The target is a GntR family transcriptional regulator.

Target sequence: MDGTNAAGTSTAGTSTDRRPRRPPTAQQFVLAELRRAITTGELKPGAPIRQDALAERLDVSRVPLREALKILEGEGLVEHQAHRGYFVAVLSMADLREIYRIRALLEAEAVRVAAPHLTPEVLAALEAAQDEVERAGEAGDVTAMAAANRRFHFMLFERSGMPRLVRLITTLWDSTDAYRSLYYGGTPNRERVVHEHRAVLAALRDGDIDAAVAWLDRHRAHAVSTLQEVLG

Starting binder sequence: PNFSGDDSDEDIEAAKFFFRVFKHHARIIDFEIVNEAEDIYRDSKSFEEFKEKMEELMEKYKDKHKEFIEFMKELLKAL

Co-folded model of the target and the binder:
């Protein structure tokens, strides 16, 4: 059934998010702030997490801060150095290859399960999301292109109706967010992304799910190759 | 690294981390600084020597790559 938690609402299935409201815990607040700072590039890969300064700035005690850092470490967004503290994670090519390999398995399943649910309305929404990717790429706006790219892919994954699967995919995407600007920095790479997304859409429109998955596999492989060229 | 002294496991891991971060950011900027950093990482015999040589390298490039060098100097202080 739909995941909307809107009691008494007649607009079922719309974009209205009616999640129960509760105040975030100090831990949840710190998690959100650190994720924001890492994903926006305010904290670069390798940057030290200054725990005392952060606790003071966010007006939280050290306990929820340390708990948040442990969660981020488990998610791969920060690294602990014994006796030196926490630092924003720096992913090796081995780390990136492993993440992308796991993504390939999970995303293929999401797309195959999503396939029967790709109505004309969903396909039109995917087309619109791809138009945003193209506009941002033409403008050279790497940040906007990365955001539009994520919307395009997750719109598709979410049609699987498998929220636990989508959560796993989300975690993997979040762990590599700091590296997306390296991928979109060159015009040939941006043009390749657009071509590959159009090929995915064409395959989905034709009902050729094997072709769609194969194009997504090539798309991820090209991302890994680009990162290898930059990171060595 | 090729440390030959009594450096702790923590110091060895810190050197590995610092070099990984240095390389990660420098590759986009300047291959010569990456090559010089690789020589220091390979040839240093202790964590203290590694830090000293990396500080000298960072001083050499401080005006050419100001923001990168400032970031790496702050990281080294934290390690």

All structures and binding effects here are model predictions, so experiments could show something different.

## Mutant 1: A14Q and A78D

Binder A14, in helix 1, rests against target R84, while A78, in helix 4, meets target P48 and F87. How do A14Q and A78D rate as a change to binding?

Very harmful, the prediction says. D78 keeps its neighbours and adds a salt bridge to target R50, but Q14 only grazes target A82 and R84. Binder D11 loses its salt bridge to R84, and binder F17 leaves target G46. One or both sites may need a small side chain. The starting design remains the current lead.

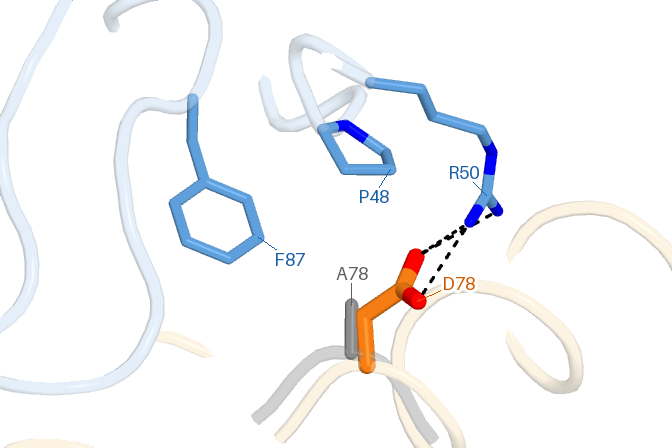
A78D beside target P48, R50 and F87, with the old side chain gray, the new one orange and target residues blue. Only one of the repeated predictions is pictured each time, with dashes for its possible hydrogen bonds; the text counts only contacts that most of the models share.

## Mutant 2: F71H

Binder F71, in helix 4, lies against target K44 and A47. Which better describes the F71H mutant, a stronger binder than the current lead or a weaker one?

A weaker one, as modelled. H71 has the same partners and binder E67 gains a salt bridge to target K44, but binder F17 slips off target G46. The smaller, more polar ring probably covers this patch less well.

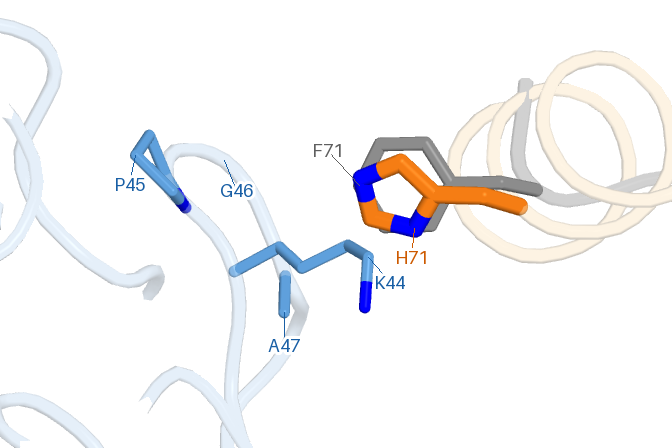
F71H with target K44, P45, G46 and A47.

## Mutant 3: K66E and L79M

Binder K66, in helix 4, has no lasting target contact. L79, the binder's last residue, touches target R84 and F87 and hydrogen bonds to R84 through its backbone. Is the K66E/L79M mutant stronger or weaker than the current lead?

Neither: it is predicted to be about on par. E66 makes no steady contact, and M79 preserves leucine's, as suits another flexible, nonpolar chain. Binder F47 reaches target R84 and binder E67 pairs with target K44, without evident benefit. Neither swap is kept.

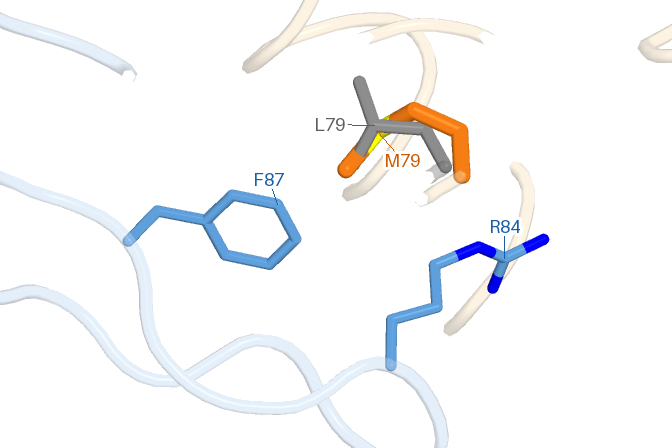
L79M with target R84 and F87.

## Mutant 4: V21T and H24Y

In helix 1, binder V21 touches target G46 and V90, and H24 touches target P45, V90 and Y179. Before V21T and H24Y go on the order sheet, do they hurt binding?

No, they are predicted to help. T21 stays against V90. Y24 keeps P45 and Y179, reaches target L182 and hydrogen bonds to the backbone of target A178. Binder F17 and R20 now meet V90, and binder A14 forms a backbone hydrogen bond to target Q81. Tyrosine's longer reach may contribute in this setting, though the swaps are not separated. Both enter the current lead.

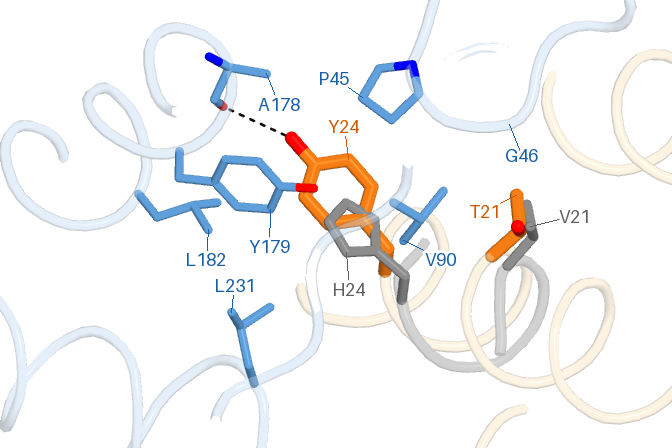
H24Y and V21T with target P45, G46, V90, A178, Y179, L182 and L231.

## Mutant 5: Y24F and H25I

Binder Y24 holds the contacts just described, while H25 leans on target K44 and hydrogen bonds to the backbone of target P45. How do Y24F and H25I alter recognition of the target?

Predicted recognition worsens sharply. The model cannot place this binder reliably, so new contacts are unknown. Both swaps remove hydrogen-bonding groups, suggesting that at least one of these sites needs a polar group.

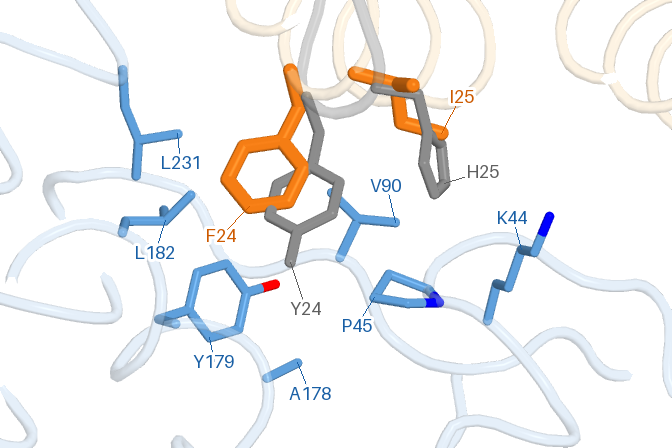
Y24F and H25I, laid onto the earlier design's pose, with target K44, P45, V90, A178, Y179, L182 and L231.

## Mutant 6: E32Q

Binder E32, in helix 2, makes no steady contact with the target. How does E32Q rate as a change to binding?

Most likely neutral, by prediction. Q32 also stays clear, so removing this charge probably matters little to the interface. The swap is not kept.

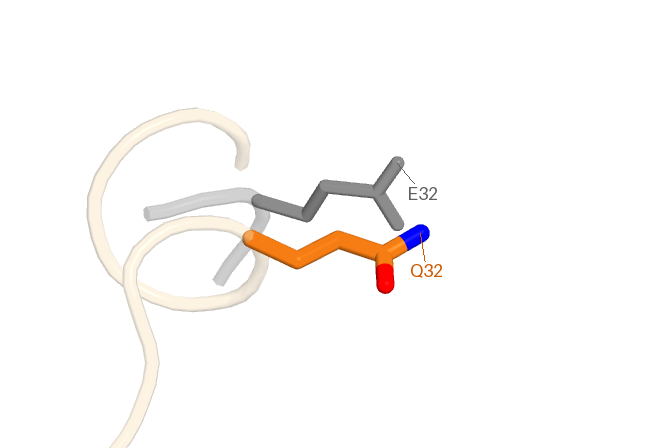
E32Q, with no target residue close enough to be drawn.

## Mutant 7: L79W

Binder L79 sits against target R84 and F87, with its backbone bonded to R84. Does L79W give a stronger binder than the current lead, or a weaker one?

A weaker one is predicted. W79 still touches R84, but here loses F87 and the hydrogen bond. Binder T21 gains target G46 and binder Y24 gains target L231, without making up the difference. The broad, rigid ring probably fits less comfortably than leucine or methionine.

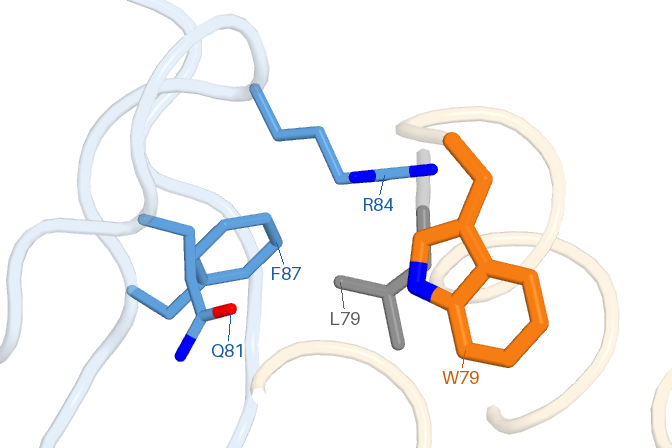
L79W with target Q81, R84 and F87.

## Mutant 8: E10Q and L79F

Binder E10, in helix 1, touches target H83, and L79 again lies against target R84 and F87. Is the E10Q/L79F mutant stronger or weaker than the current lead?

Weaker, in the model. Q10 adds target A82 and a hydrogen bond to H83, and F79 retains leucine's contacts, but binder A78 comes away from target P48. A ring at 79 may crowd the binder's tail, although losing the charge at 10 could also matter.

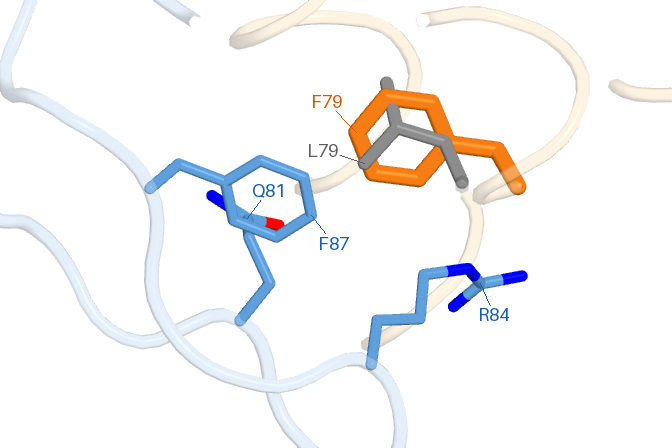
L79F with target Q81, R84 and F87.

## Mutant 9: E13D and T21E

In helix 1, binder E13 only brushes target Q81, while T21 rests on target V90. Before we order E13D with T21E, do they hurt binding?

Yes, predicted binding suffers badly, and no trustworthy placement emerges. A plausible cause is forcing a long, charged glutamate against nonpolar V90, though shortening residue 13 may contribute.

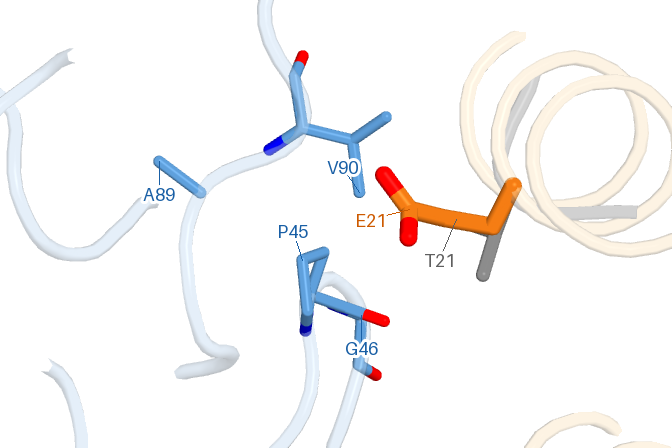
T21E, laid onto the earlier design's pose, with target P45, G46, A89 and V90.

## Mutant 10: I28P and L75V

Binder I28, in the loop after helix 1, has no steady target contact in the current lead. L75, in helix 4, touches target F87. How do I28P and L75V alter recognition?

Predicted recognition improves. P28 makes no steady contact either, V75 only skims target G46, P48 and F87, and binder L79 gains target Q81. These contacts do not clearly explain the gain. Proline might stiffen the loop, or the smaller valine might let the tail settle. Both swaps join the current lead.

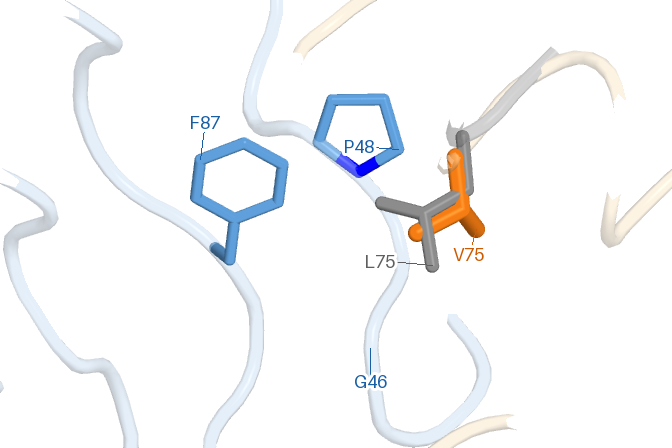
L75V with target G46, P48 and F87.

## Mutant 11: F17G and A78R

Binder F17, in helix 1, spreads across target G46, E79, Q81, F87 and V90. Binder A78 sits against target P48 and F87. How do F17G and A78R rate as a change to binding?

Very harmful, by prediction, with no dependable bound arrangement. Glycine removes a central ring and tends to loosen helices, while arginine brings bulk and positive charge near target R50 and R84. Either could be responsible.

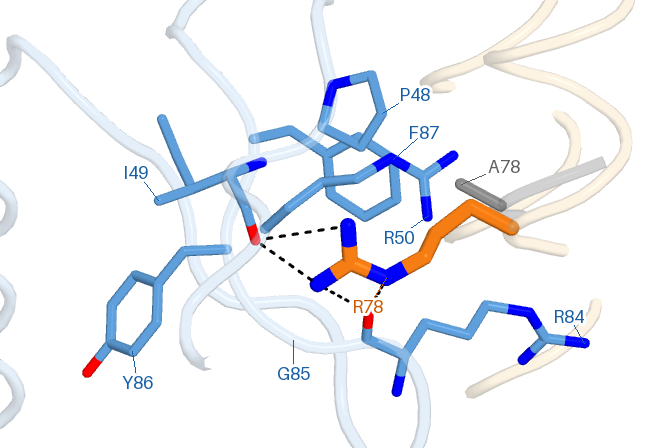
A78R with target P48, I49, R50, R84, G85, Y86 and F87.

## Mutant 12: D11I and F71L

Binder D11, in helix 1, forms a salt bridge with target R84, and F71 covers target K44 and A47. Which describes the D11I/F71L mutant, stronger than the current lead or weaker?

Weaker, as computed. I11 hardly reaches R84, and L71 keeps only K44, though binder E10 gains target A82. Losing the charge pair and losing the phenyl ring's coverage could each carry a cost.

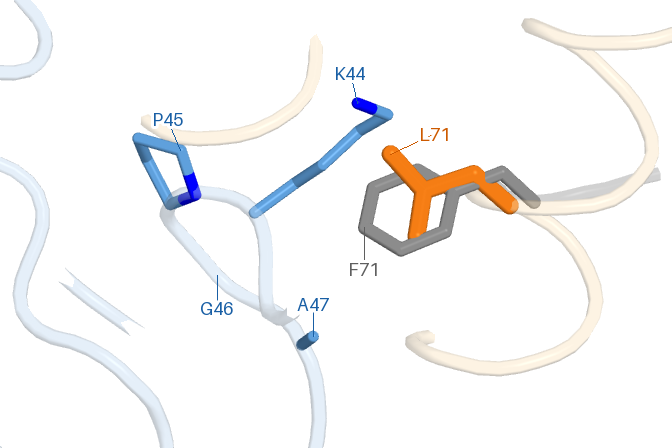
F71L with target K44, P45, G46 and A47.

## Mutant 13: E10Y and F17L

Binder E10 touches target H83, and F17 spans the patch from target G46 to V90. Is the E10Y/F17L mutant stronger or weaker than the current lead?

It is predicted to be weaker. Y10 adds target A82, but L17 retains only target Q81 and F87. Binder R20 leaves target S92, and binder L79 leaves Q81. Leucine seems too small to stand in for the ring, though Y10 may share the blame.

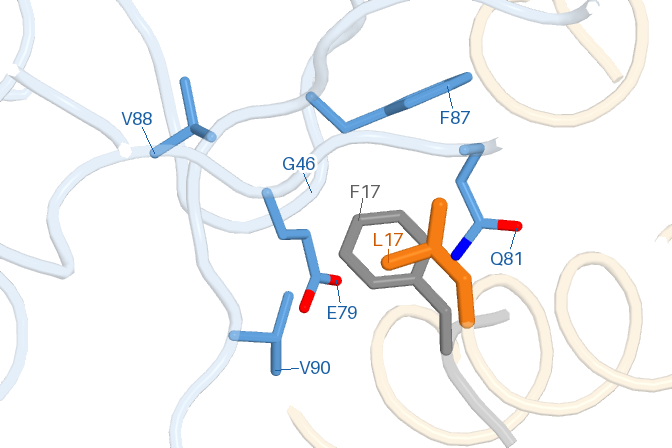
F17L with target G46, E79, Q81, F87, V88 and V90.

## Mutant 14: T21V and Y24H

Binder T21 now touches target G46 and V90. Y24 meets target P45 and Y179 and bonds to the backbone of target A178. T21V and Y24H restore the starting residues, so before we order them, do they hurt binding?

No, the predicted effect is essentially neutral. V21 keeps G46, while H24 touches P45, V90 and Y179 and hydrogen bonds to Y179. Binder P28 gains target L231, but binder F17 loses G46 and V90, and binder R20 loses its bond to V90's backbone. Either polar ring seems workable at 24, and the earlier advantage of T21 with Y24 may depend on the rest of the binder. The current lead keeps that pair.

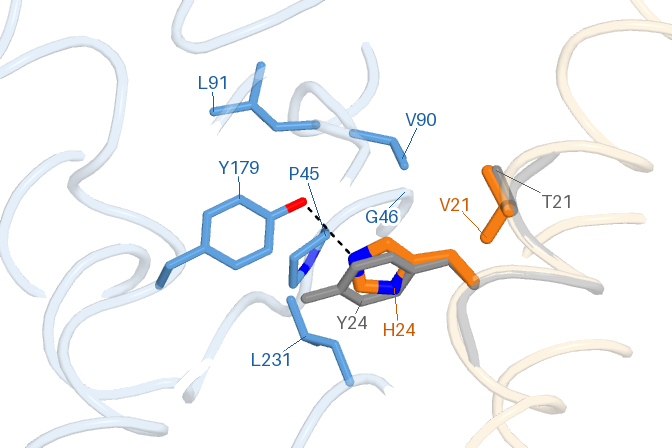
Y24H and T21V, with the old binder laid onto the new pose, beside target P45, G46, V90, L91, Y179 and L231.

## Mutant 15: E10M and A14V

Binder E10 lies against target H83, and A14 against target R84. How do E10M and A14V alter recognition?

Predicted recognition worsens. M10 and V14 keep the same partners, while binder L79 loses target Q81. The contacts explain little, but branched valine may suit this helical site poorly, or the acid at 10 may be useful near the target's basic loop.

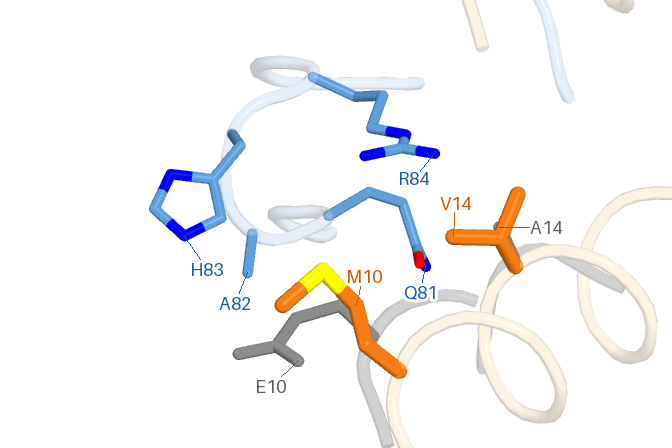
E10M and A14V with target Q81, A82, H83 and R84.

## Mutant 16: R27A

Binder R27, at the end of helix 1, lies along target V230 and L231 and hydrogen bonds to V230's backbone. How does R27A rate as a change to binding?

Beneficial, the prediction says. A27 makes only glancing contact with those residues, while binder P28 now reaches target L182. Removing a long, charged chain may let this end of the helix settle against a nonpolar surface, outweighing the lost bond. R27A enters the current lead.

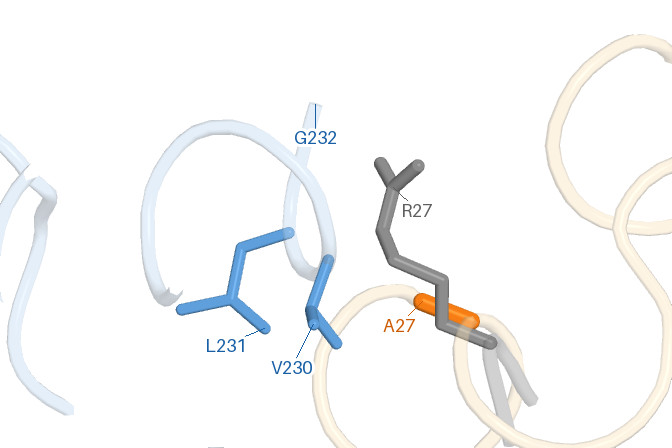
R27A with target V230, L231 and G232.

## Mutant 17: F17V and L79W

Binder F17 covers target G46, E79, Q81, F87 and V90. Binder L79 touches target Q81, R84 and F87, with its backbone bonded to R84. Do F17V and L79W give a stronger binder than the current lead, or a weaker one?

A much weaker one is predicted. W79 keeps leucine's contacts this time, but V17 only brushes Q81, and binder R20 loses its salt bridge to target E79. L79W alone was a milder setback in an earlier design, so losing the ring at 17 probably adds to the damage.

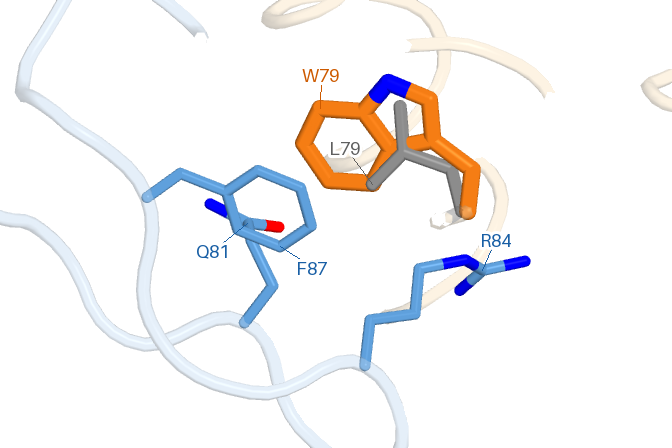
L79W with target Q81, R84 and F87.

## What the target wants

The best design overall is mutant 16, carrying V21T, H24Y, R27A, I28P and L75V. It is predicted to bind far better than the start, with a confidently modelled interface.

Final binder sequence: PNFSGDDSDEDIEAAKFFFRTFKYHAAPIDFEIVNEAEDIYRDSKSFEEFKEKMEELMEKYKDKHKEFIEFMKEVLKAL

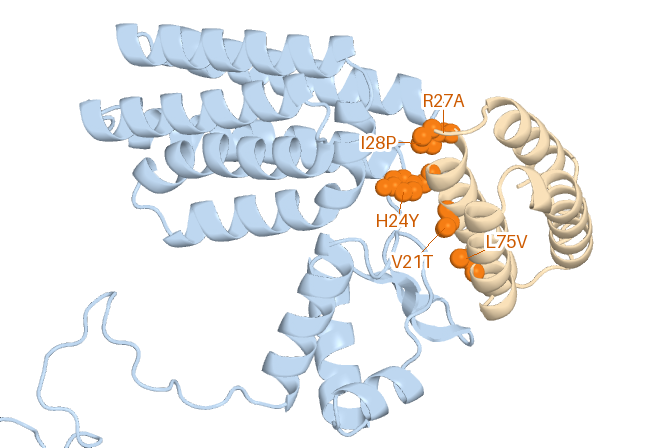
The whole final complex, with the target pale blue, the binder pale orange and side chains that differ from the start as orange spheres.

Along binder helix 1, the predictions favor phenylalanine at 17, spanning target G46, E79, Q81, F87 and V90. They favor small, uncharged threonine or valine at 21, tyrosine or histidine at 24 against target P45 and Y179, and histidine at 25, bonded to P45's backbone. Alanine is preferred to arginine at 27, and the best design pairs proline at 28 with valine at 75.

At the binder's far end, the predictions favor phenylalanine at 71 over target K44 and A47, alanine at 78 against target P48 and F87, and leucine or methionine at 79. The best design also retains E10 and A14, along with salt bridges from binder D11, R20 and E74 to target R84, E79 and R50, respectively.

The predictions argue against shrinking 17, enlarging 14, putting charge at 21 or 78, stripping the polar groups from both 24 and 25, replacing the phenyl ring at 71, or placing a bulky ring at 79. Most of these warnings come from paired swaps, so the blame on any one position remains tentative.